Client: The target is a GntR family transcriptional regulator, with this sequence: MFELDIRSRKPIYEQLMEKVKEMIMYGSLQPDEQLPSVRALSAQLTVNPNTIQKAYRELEREGYIYSVQGKGSFVTPTQQQPQQMKRDEIRAALLKQMIEAVHFGFTQQEVDDIYVEAMQTKERGMSLD

The starting minibinder is: SPYYSFEDPEYANAFVDAFYNKIKDMSGEEMLEYARAVLADWPEEDRGEVLALHARAVIRALQ

Folding the sequences together gives this model.
Amino acid sequence: MFELDIRSRKPIYEQLMEKVKEMIMYGSLQPDEQLPSVRALSAQLTVNPNTIQKAYRELEREGYIYSVQGKGSFVTPTQQQPQQMKRDEIRAALLKQMIEAVHFGFTQQEVDDIYVEAMQTKERGMSLD
Amino acid sequence: SPYYSFEDPEYANAFVDAFYNKIKDMSGEEMLEYARAVLADWPEEDRGEVLALHARAVIRALQ
């Protein structure tokens, strides 16, 4: 379910792009899953279909979705998703863990030390699974 | 536009339902502000019809 704030100063097409990216990142839209048609979403959101089409074209240009002529728009397969999606997923996971760390009394220095350890592990060529 | 037709009752009714669900709990001032924000996204030539659909939702909310 898409929820937009049409009274926001943020352009509607940007809000729509962000919502789709969030749904992909959190799994509400799965790889190869079909997005709502421009017409259906236009009615549902009371938004000009050209605004929705702009958002879909930009998502496709950035690699988050792909179009199949006559069938619509679909979420890009996992291996083909842009690096920005992978970075955003990593950021969300780190934030979740850092919230727990704060609750357990971790200091900023302890977090900084973990980052230094990660850098040293990378330099030795070790994989962090 | 090839993506919509206000003459299509399925499209028009879905649009009205979406308006109604947004405004049914709003004050008159809030309804007006919301309607203006919606209209701003539409080209000038369509605003008359968009406004008519919004009016249908307002009438439903007042009943």

Consultant: Every structure and binding effect here comes from computational prediction, not laboratory measurement.

Client: What's the verdict on Y4W/F19T in the binder?

Consultant: Favourable: predicted binding improves greatly. In helix 1, tryptophan rests against target P49, as tyrosine does. In helix 2, the smaller threonine nearly gives up phenylalanine's contact with target T46. Elsewhere, binder K22 gains a salt bridge to target E3, and binder W42 a hydrogen bond to the target's T46 backbone. This mutant alone can't separate the swaps, and both enter the parent sequence.

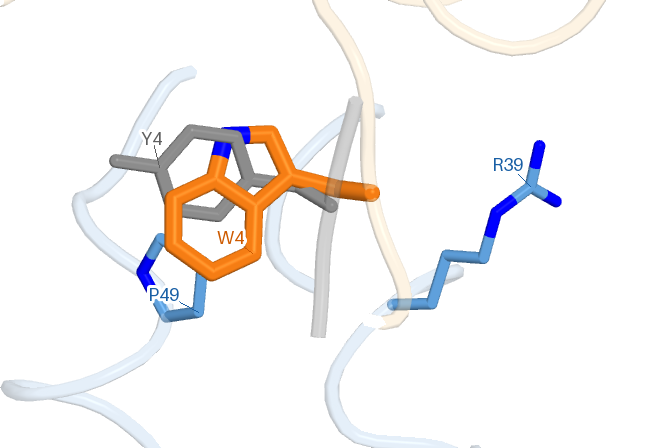
Y4W beside target R39 and P49, with the old side chain gray, the new one orange and target residues blue. The close-ups each come from a single predicted structure, whose polar contacts are dashed; only those that persist from model to model count as bonds in the text.

Client: What is the expected binding outcome of T19F?

Consultant: Probably much diminished binding. Phenylalanine restores the packing on target T46, so more contact isn't necessarily better. This reversal isolates position 19: with binder W4 present, threonine matters greatly, perhaps because a bulky ring hinders how its neighbours settle against the target. T19 stays.

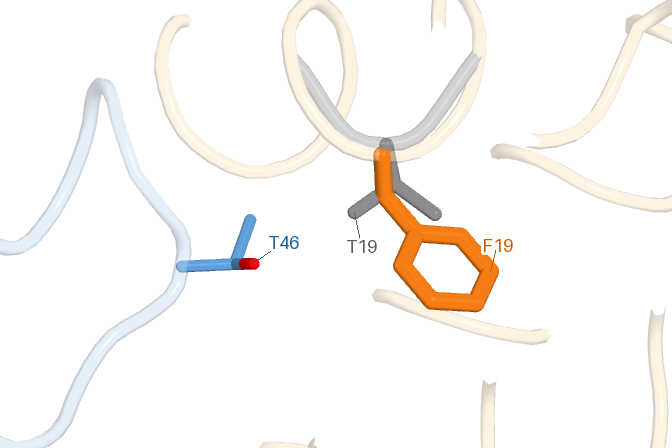
T19F beside target T46.

Client: Would leaving F15K/Y34K off my panel mean missing a better binder?

Consultant: No, predicted binding declines sharply. In the parent sequence, F15 in helix 2 lies against target T46, and Y34 in helix 3 against target I6. The mutant has no reliable placement on the target. Charged lysines probably replace those aromatic surfaces poorly, though either swap could be responsible.

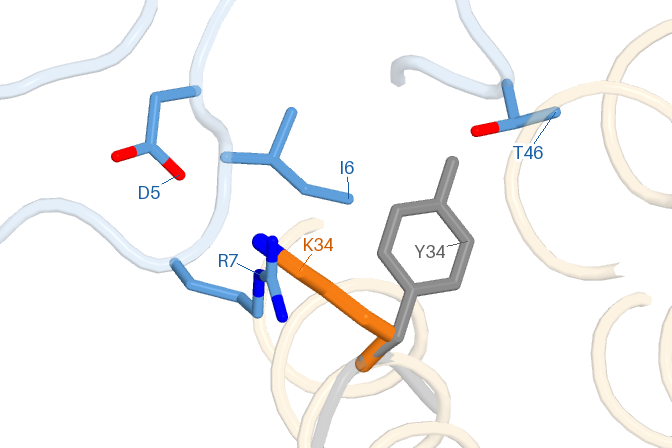
Y34K laid onto the parent's pose, near target D5, I6, R7 and T46.

Client: Does F15Y/V38I give better affinity than the parent sequence has?

Consultant: No, far poorer predicted affinity. The parent's F15 meets target T46, and its V38, in helix 3, meets target I6. The swaps add only a hydroxyl and one carbon, yet the binding arrangement becomes uncertain. I infer that at least one site has little spare room.

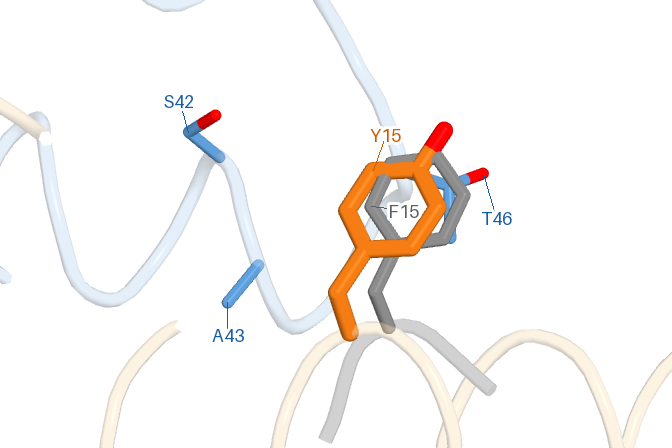
F15Y near target S42, A43 and T46.

Client: Which direction does binding move with W42L?

Consultant: Steeply downward, in the prediction. The binder's loop residue W42 spreads over target V47, N48 and P49 and hydrogen-bonds to the T46 backbone. With leucine, no dependable complex emerges. It is hydrophobic too, but lacks both the broad ring and a side-chain hydrogen-bond donor, which plausibly explains the loss.

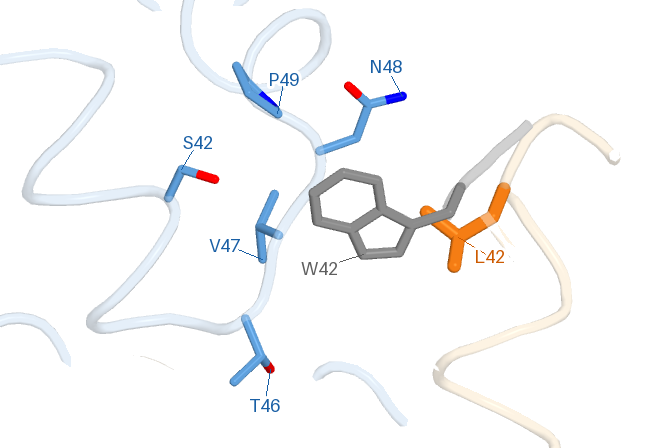
W42L laid onto the parent's pose, near target T46, V47, N48 and P49.

Client: How does Y11L/F15K alter the interaction with the target?

Consultant: The modelled interaction is greatly diminished. Both swaps remove rings from helix 2. The parent's Y11 covers target R39, S42 and A43 and hydrogen-bonds to S42, while its F15 covers target T46. The mutant's contacts are too uncertain to describe. Both mutants containing F15K fare badly, but neither isolates it.

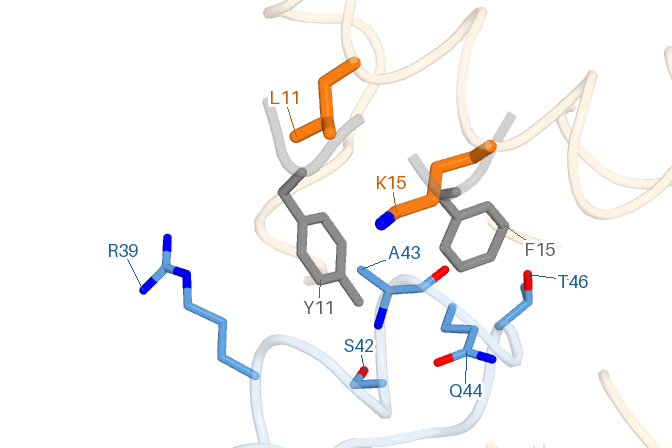
Y11L and F15K near target R39, S42, A43 and T46.

Client: What's the verdict on D41Y?

Consultant: Unfavourable, with much weaker predicted binding. Binder D41, in helix 3, touches target I12 and hydrogen-bonds with target N48 and T51, partly through backbone atoms. The tyrosine mutant can't be placed with confidence. A short carboxylate seems suited to this polar site, where a large ring probably can't reproduce the bonding geometry.

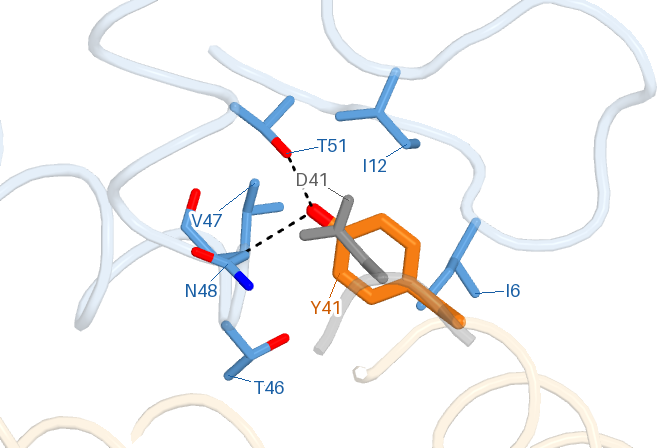
D41Y near target I12, N48 and T51.

Client: What binding outcome should I expect from D8H/W42Y?

Consultant: Probably diminished binding. Both positions are in binder loops. Histidine still touches target R39 but loses aspartate's salt bridge to it. Tyrosine packs against target V47 and N48 and hydrogen-bonds to their backbone, but gives up tryptophan's contacts with target T46 and P49. Binder K22's bridge to target E3 also goes. Lost charge pairing, the smaller ring or both may account for the decline.

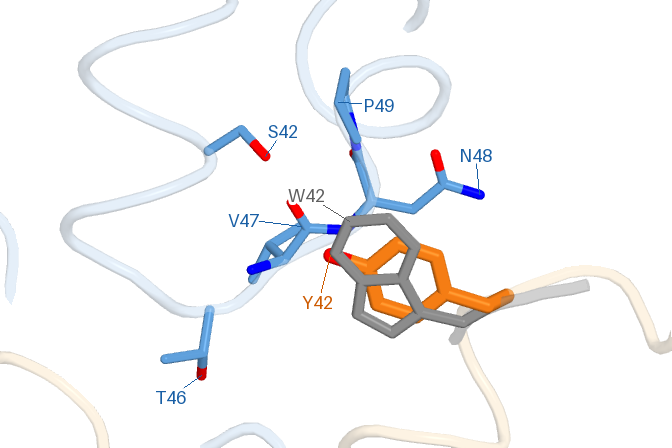
W42Y near target T46, V47, N48 and P49.

Client: Would leaving out A18Q/M26A mean missing a better binder?

Consultant: No, binding is predicted to decline. In helix 2, glutamine keeps alanine's contact with target Q44, hydrogen-bonds to its backbone and reaches target T46. Shortening the binder's loop methionine removes only a glancing touch on target R7. Binder E33 gains a salt bridge to that arginine, and binder V38 gains packing on target T46. These contacts don't explain the decline.

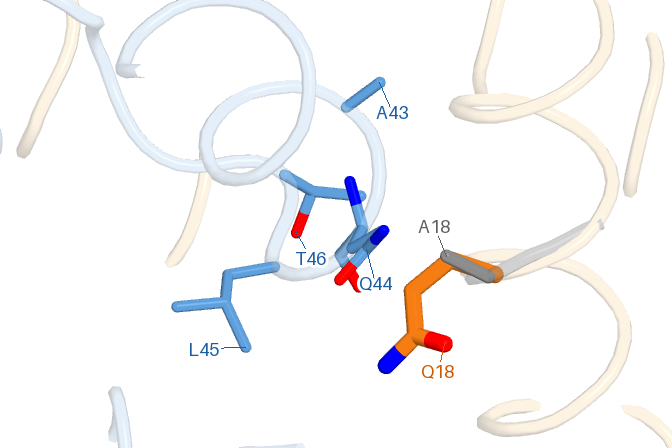
A18Q near target A43, Q44, L45 and T46.

Client: Does Y11F/A37G give better affinity than the parent sequence has?

Consultant: No, poorer predicted affinity. Phenylalanine still meets target S42 and A43, but loses tyrosine's hydrogen bond to S42 and its contact with target R39. In helix 3, alanine nestles against target I6 and R7, whereas glycine only grazes I6 and may loosen the helix. The bridge from binder K22 to target E3 disappears too. Either swap could carry the cost.

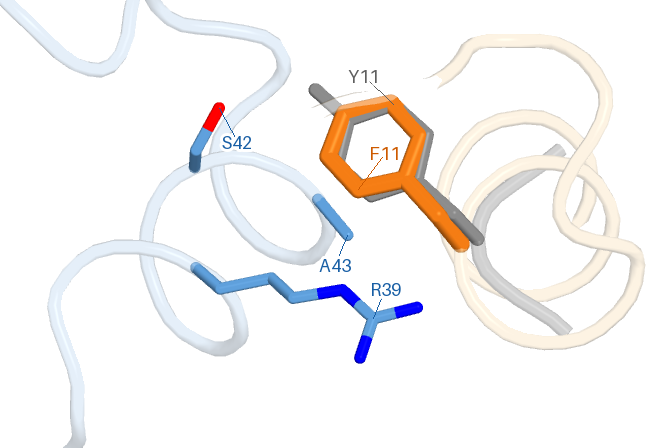
Y11F beside target R39, S42 and A43.

Client: Which direction does binding move with K22Q/P43D?

Consultant: Upward, by prediction. In helix 2, glutamine surrenders lysine's salt bridge to target E3 and finds no lasting partner. In the loop, proline brushes target N48, while aspartate brushes both N48 and N50. Binder D8 also adds packing against target R39. Aspartate may suit the polar asparagines, but these light contacts don't establish the cause. Both swaps join the parent sequence.

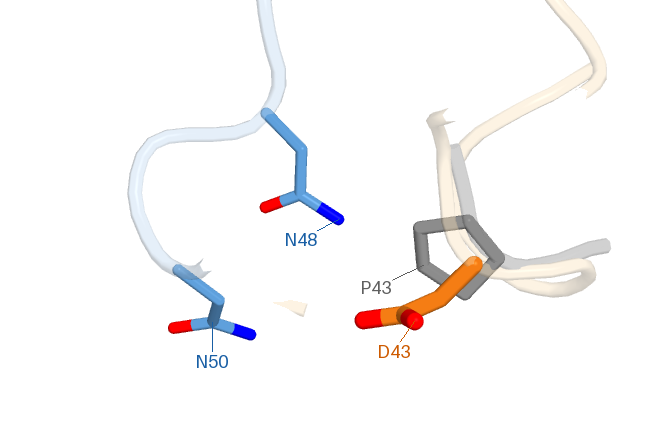
P43D beside target N48 and N50.

Client: How does A37I/D41L alter the interaction?

Consultant: The computed interaction is greatly diminished. Isoleucine keeps alanine's contacts with target I6 and R7. Leucine meets target I6 instead of I12 and loses aspartate's hydrogen bonds with target N48 and T51. Binder Y34 loses a hydrogen bond to target T46, and binder V38 comes off target I6. New contacts from binder W4 to target P49 and binder D43 to target N48 don't compensate. As with D41Y, I suspect the lost polar network, though A37I may contribute.

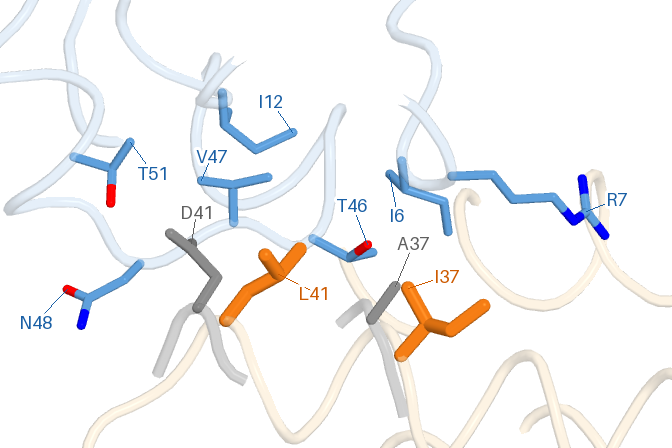
A37I and D41L near target I6, R7, I12, N48 and T51.

Client: What's the verdict on A14S/V38F?

Consultant: Unfavourable, with far weaker predicted binding. The parent's A14, in helix 2, only skims target A43, while its V38 sits against target I6. The mutant yields no trustworthy arrangement. Crowding at binder position 38 would fit both this and F15Y/V38I, but each has a second swap.

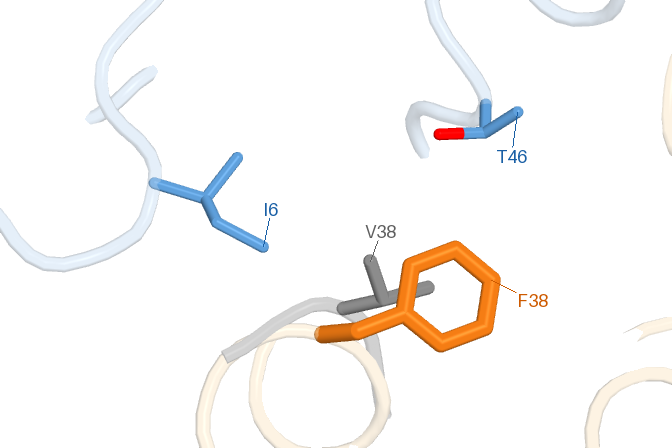
V38F near target I6 and T46.

Client: What is the expected binding outcome of W4F?

Consultant: Probably about unchanged binding. In the current parent sequence, W4 leans on target R39 and makes a backbone hydrogen bond to it. Phenylalanine lacks that bond but touches both R39 and P49 on the target, apparently an even trade. W4 stays.

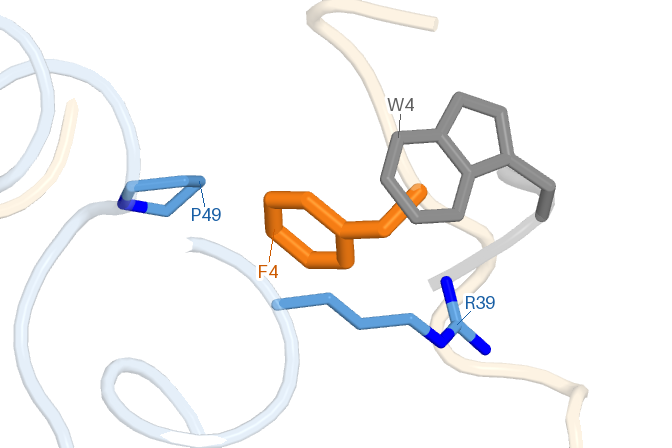
W4F near target R39 and P49, with the old binder laid onto the new pose.

Client: Would leaving out S5W mean missing a better binder?

Consultant: Yes, keep it; it's predicted to bind better. Serine, in helix 1, hardly reaches target R39, whereas tryptophan lies against both R39 and P49. Its broad ring probably suits the arginine's long side chain and the proline's nonpolar surface, outweighing the loss of binder Y34's hydrogen bond to target T46. S5W joins the parent sequence.

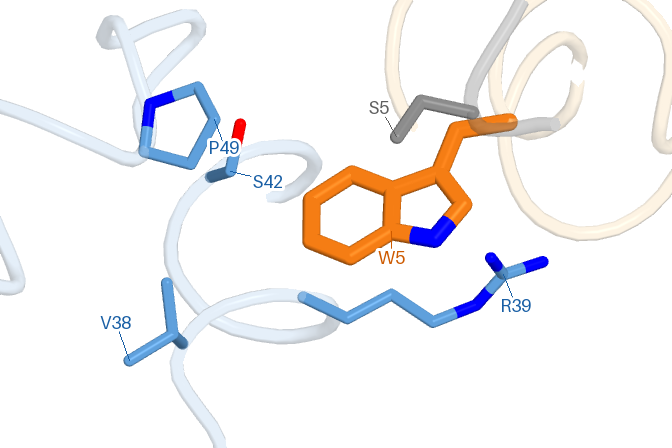
S5W near target V38, R39, S42 and P49.

Client: Does N21E give better affinity than the parent sequence has?

Consultant: No, about equal predicted affinity. Neither asparagine nor glutamate at this helix 2 position keeps contact with the target, which probably explains why the added charge matters so little. N21 stays.

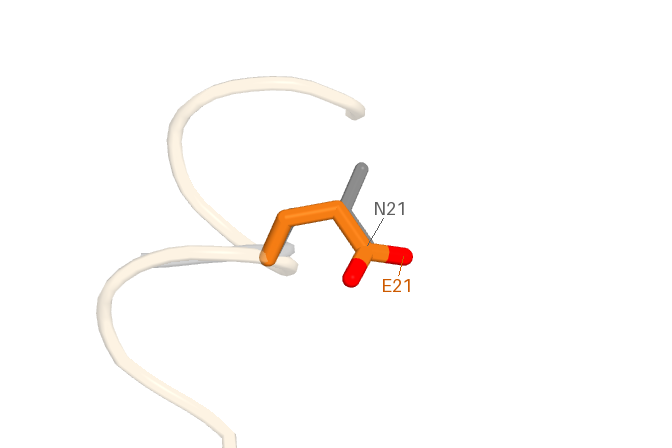
N21E, with no target residue close enough to be drawn.

Client: Which design is best overall?

Consultant: The one carrying Y4W/S5W/F19T/K22Q/P43D. It is predicted to bind far better than the starting design, and its interface is modelled with confidence.

Its sequence is: SPYWWFEDPEYANAFVDATYNQIKDMSGEEMLEYARAVLADWDEEDRGEVLALHARAVIRALQ

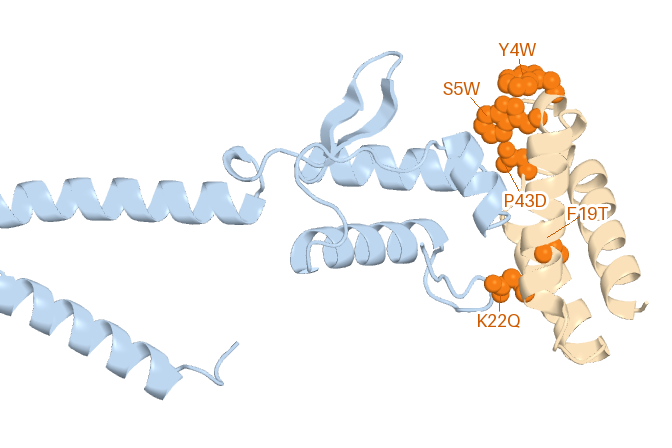
The whole final complex, with the target pale blue, the binder pale orange and side chains that differ from the start as orange spheres.

Client: What does this target want from a binder?

Consultant: The predictions favour aromatic packing around a closely fitted polar site. That site takes the binder's short D41, bonded to target N48 and T51, with binder W42 alongside covering target T46 through P49. Target R39 is best served by binder W5, the acidic D8 and Y11, which also hydrogen-bonds to target S42. Binder position 4 accepts tryptophan or phenylalanine.

Near target T46, the favoured binder keeps F15 but has the small T19. Its Y34, A37 and V38 gather around target I6, its E33 pairs with target R7, and its D43 hydrogen-bonds to target N50 in the final complex.

The predictions argue against phenylalanine at binder position 19, bulky replacements for D41 and leucine in place of W42. Less certainly, because the swaps come in pairs, they also discourage enlarging binder V38, replacing its Y11 or F15, and putting lysine where its aromatic rings meet the target.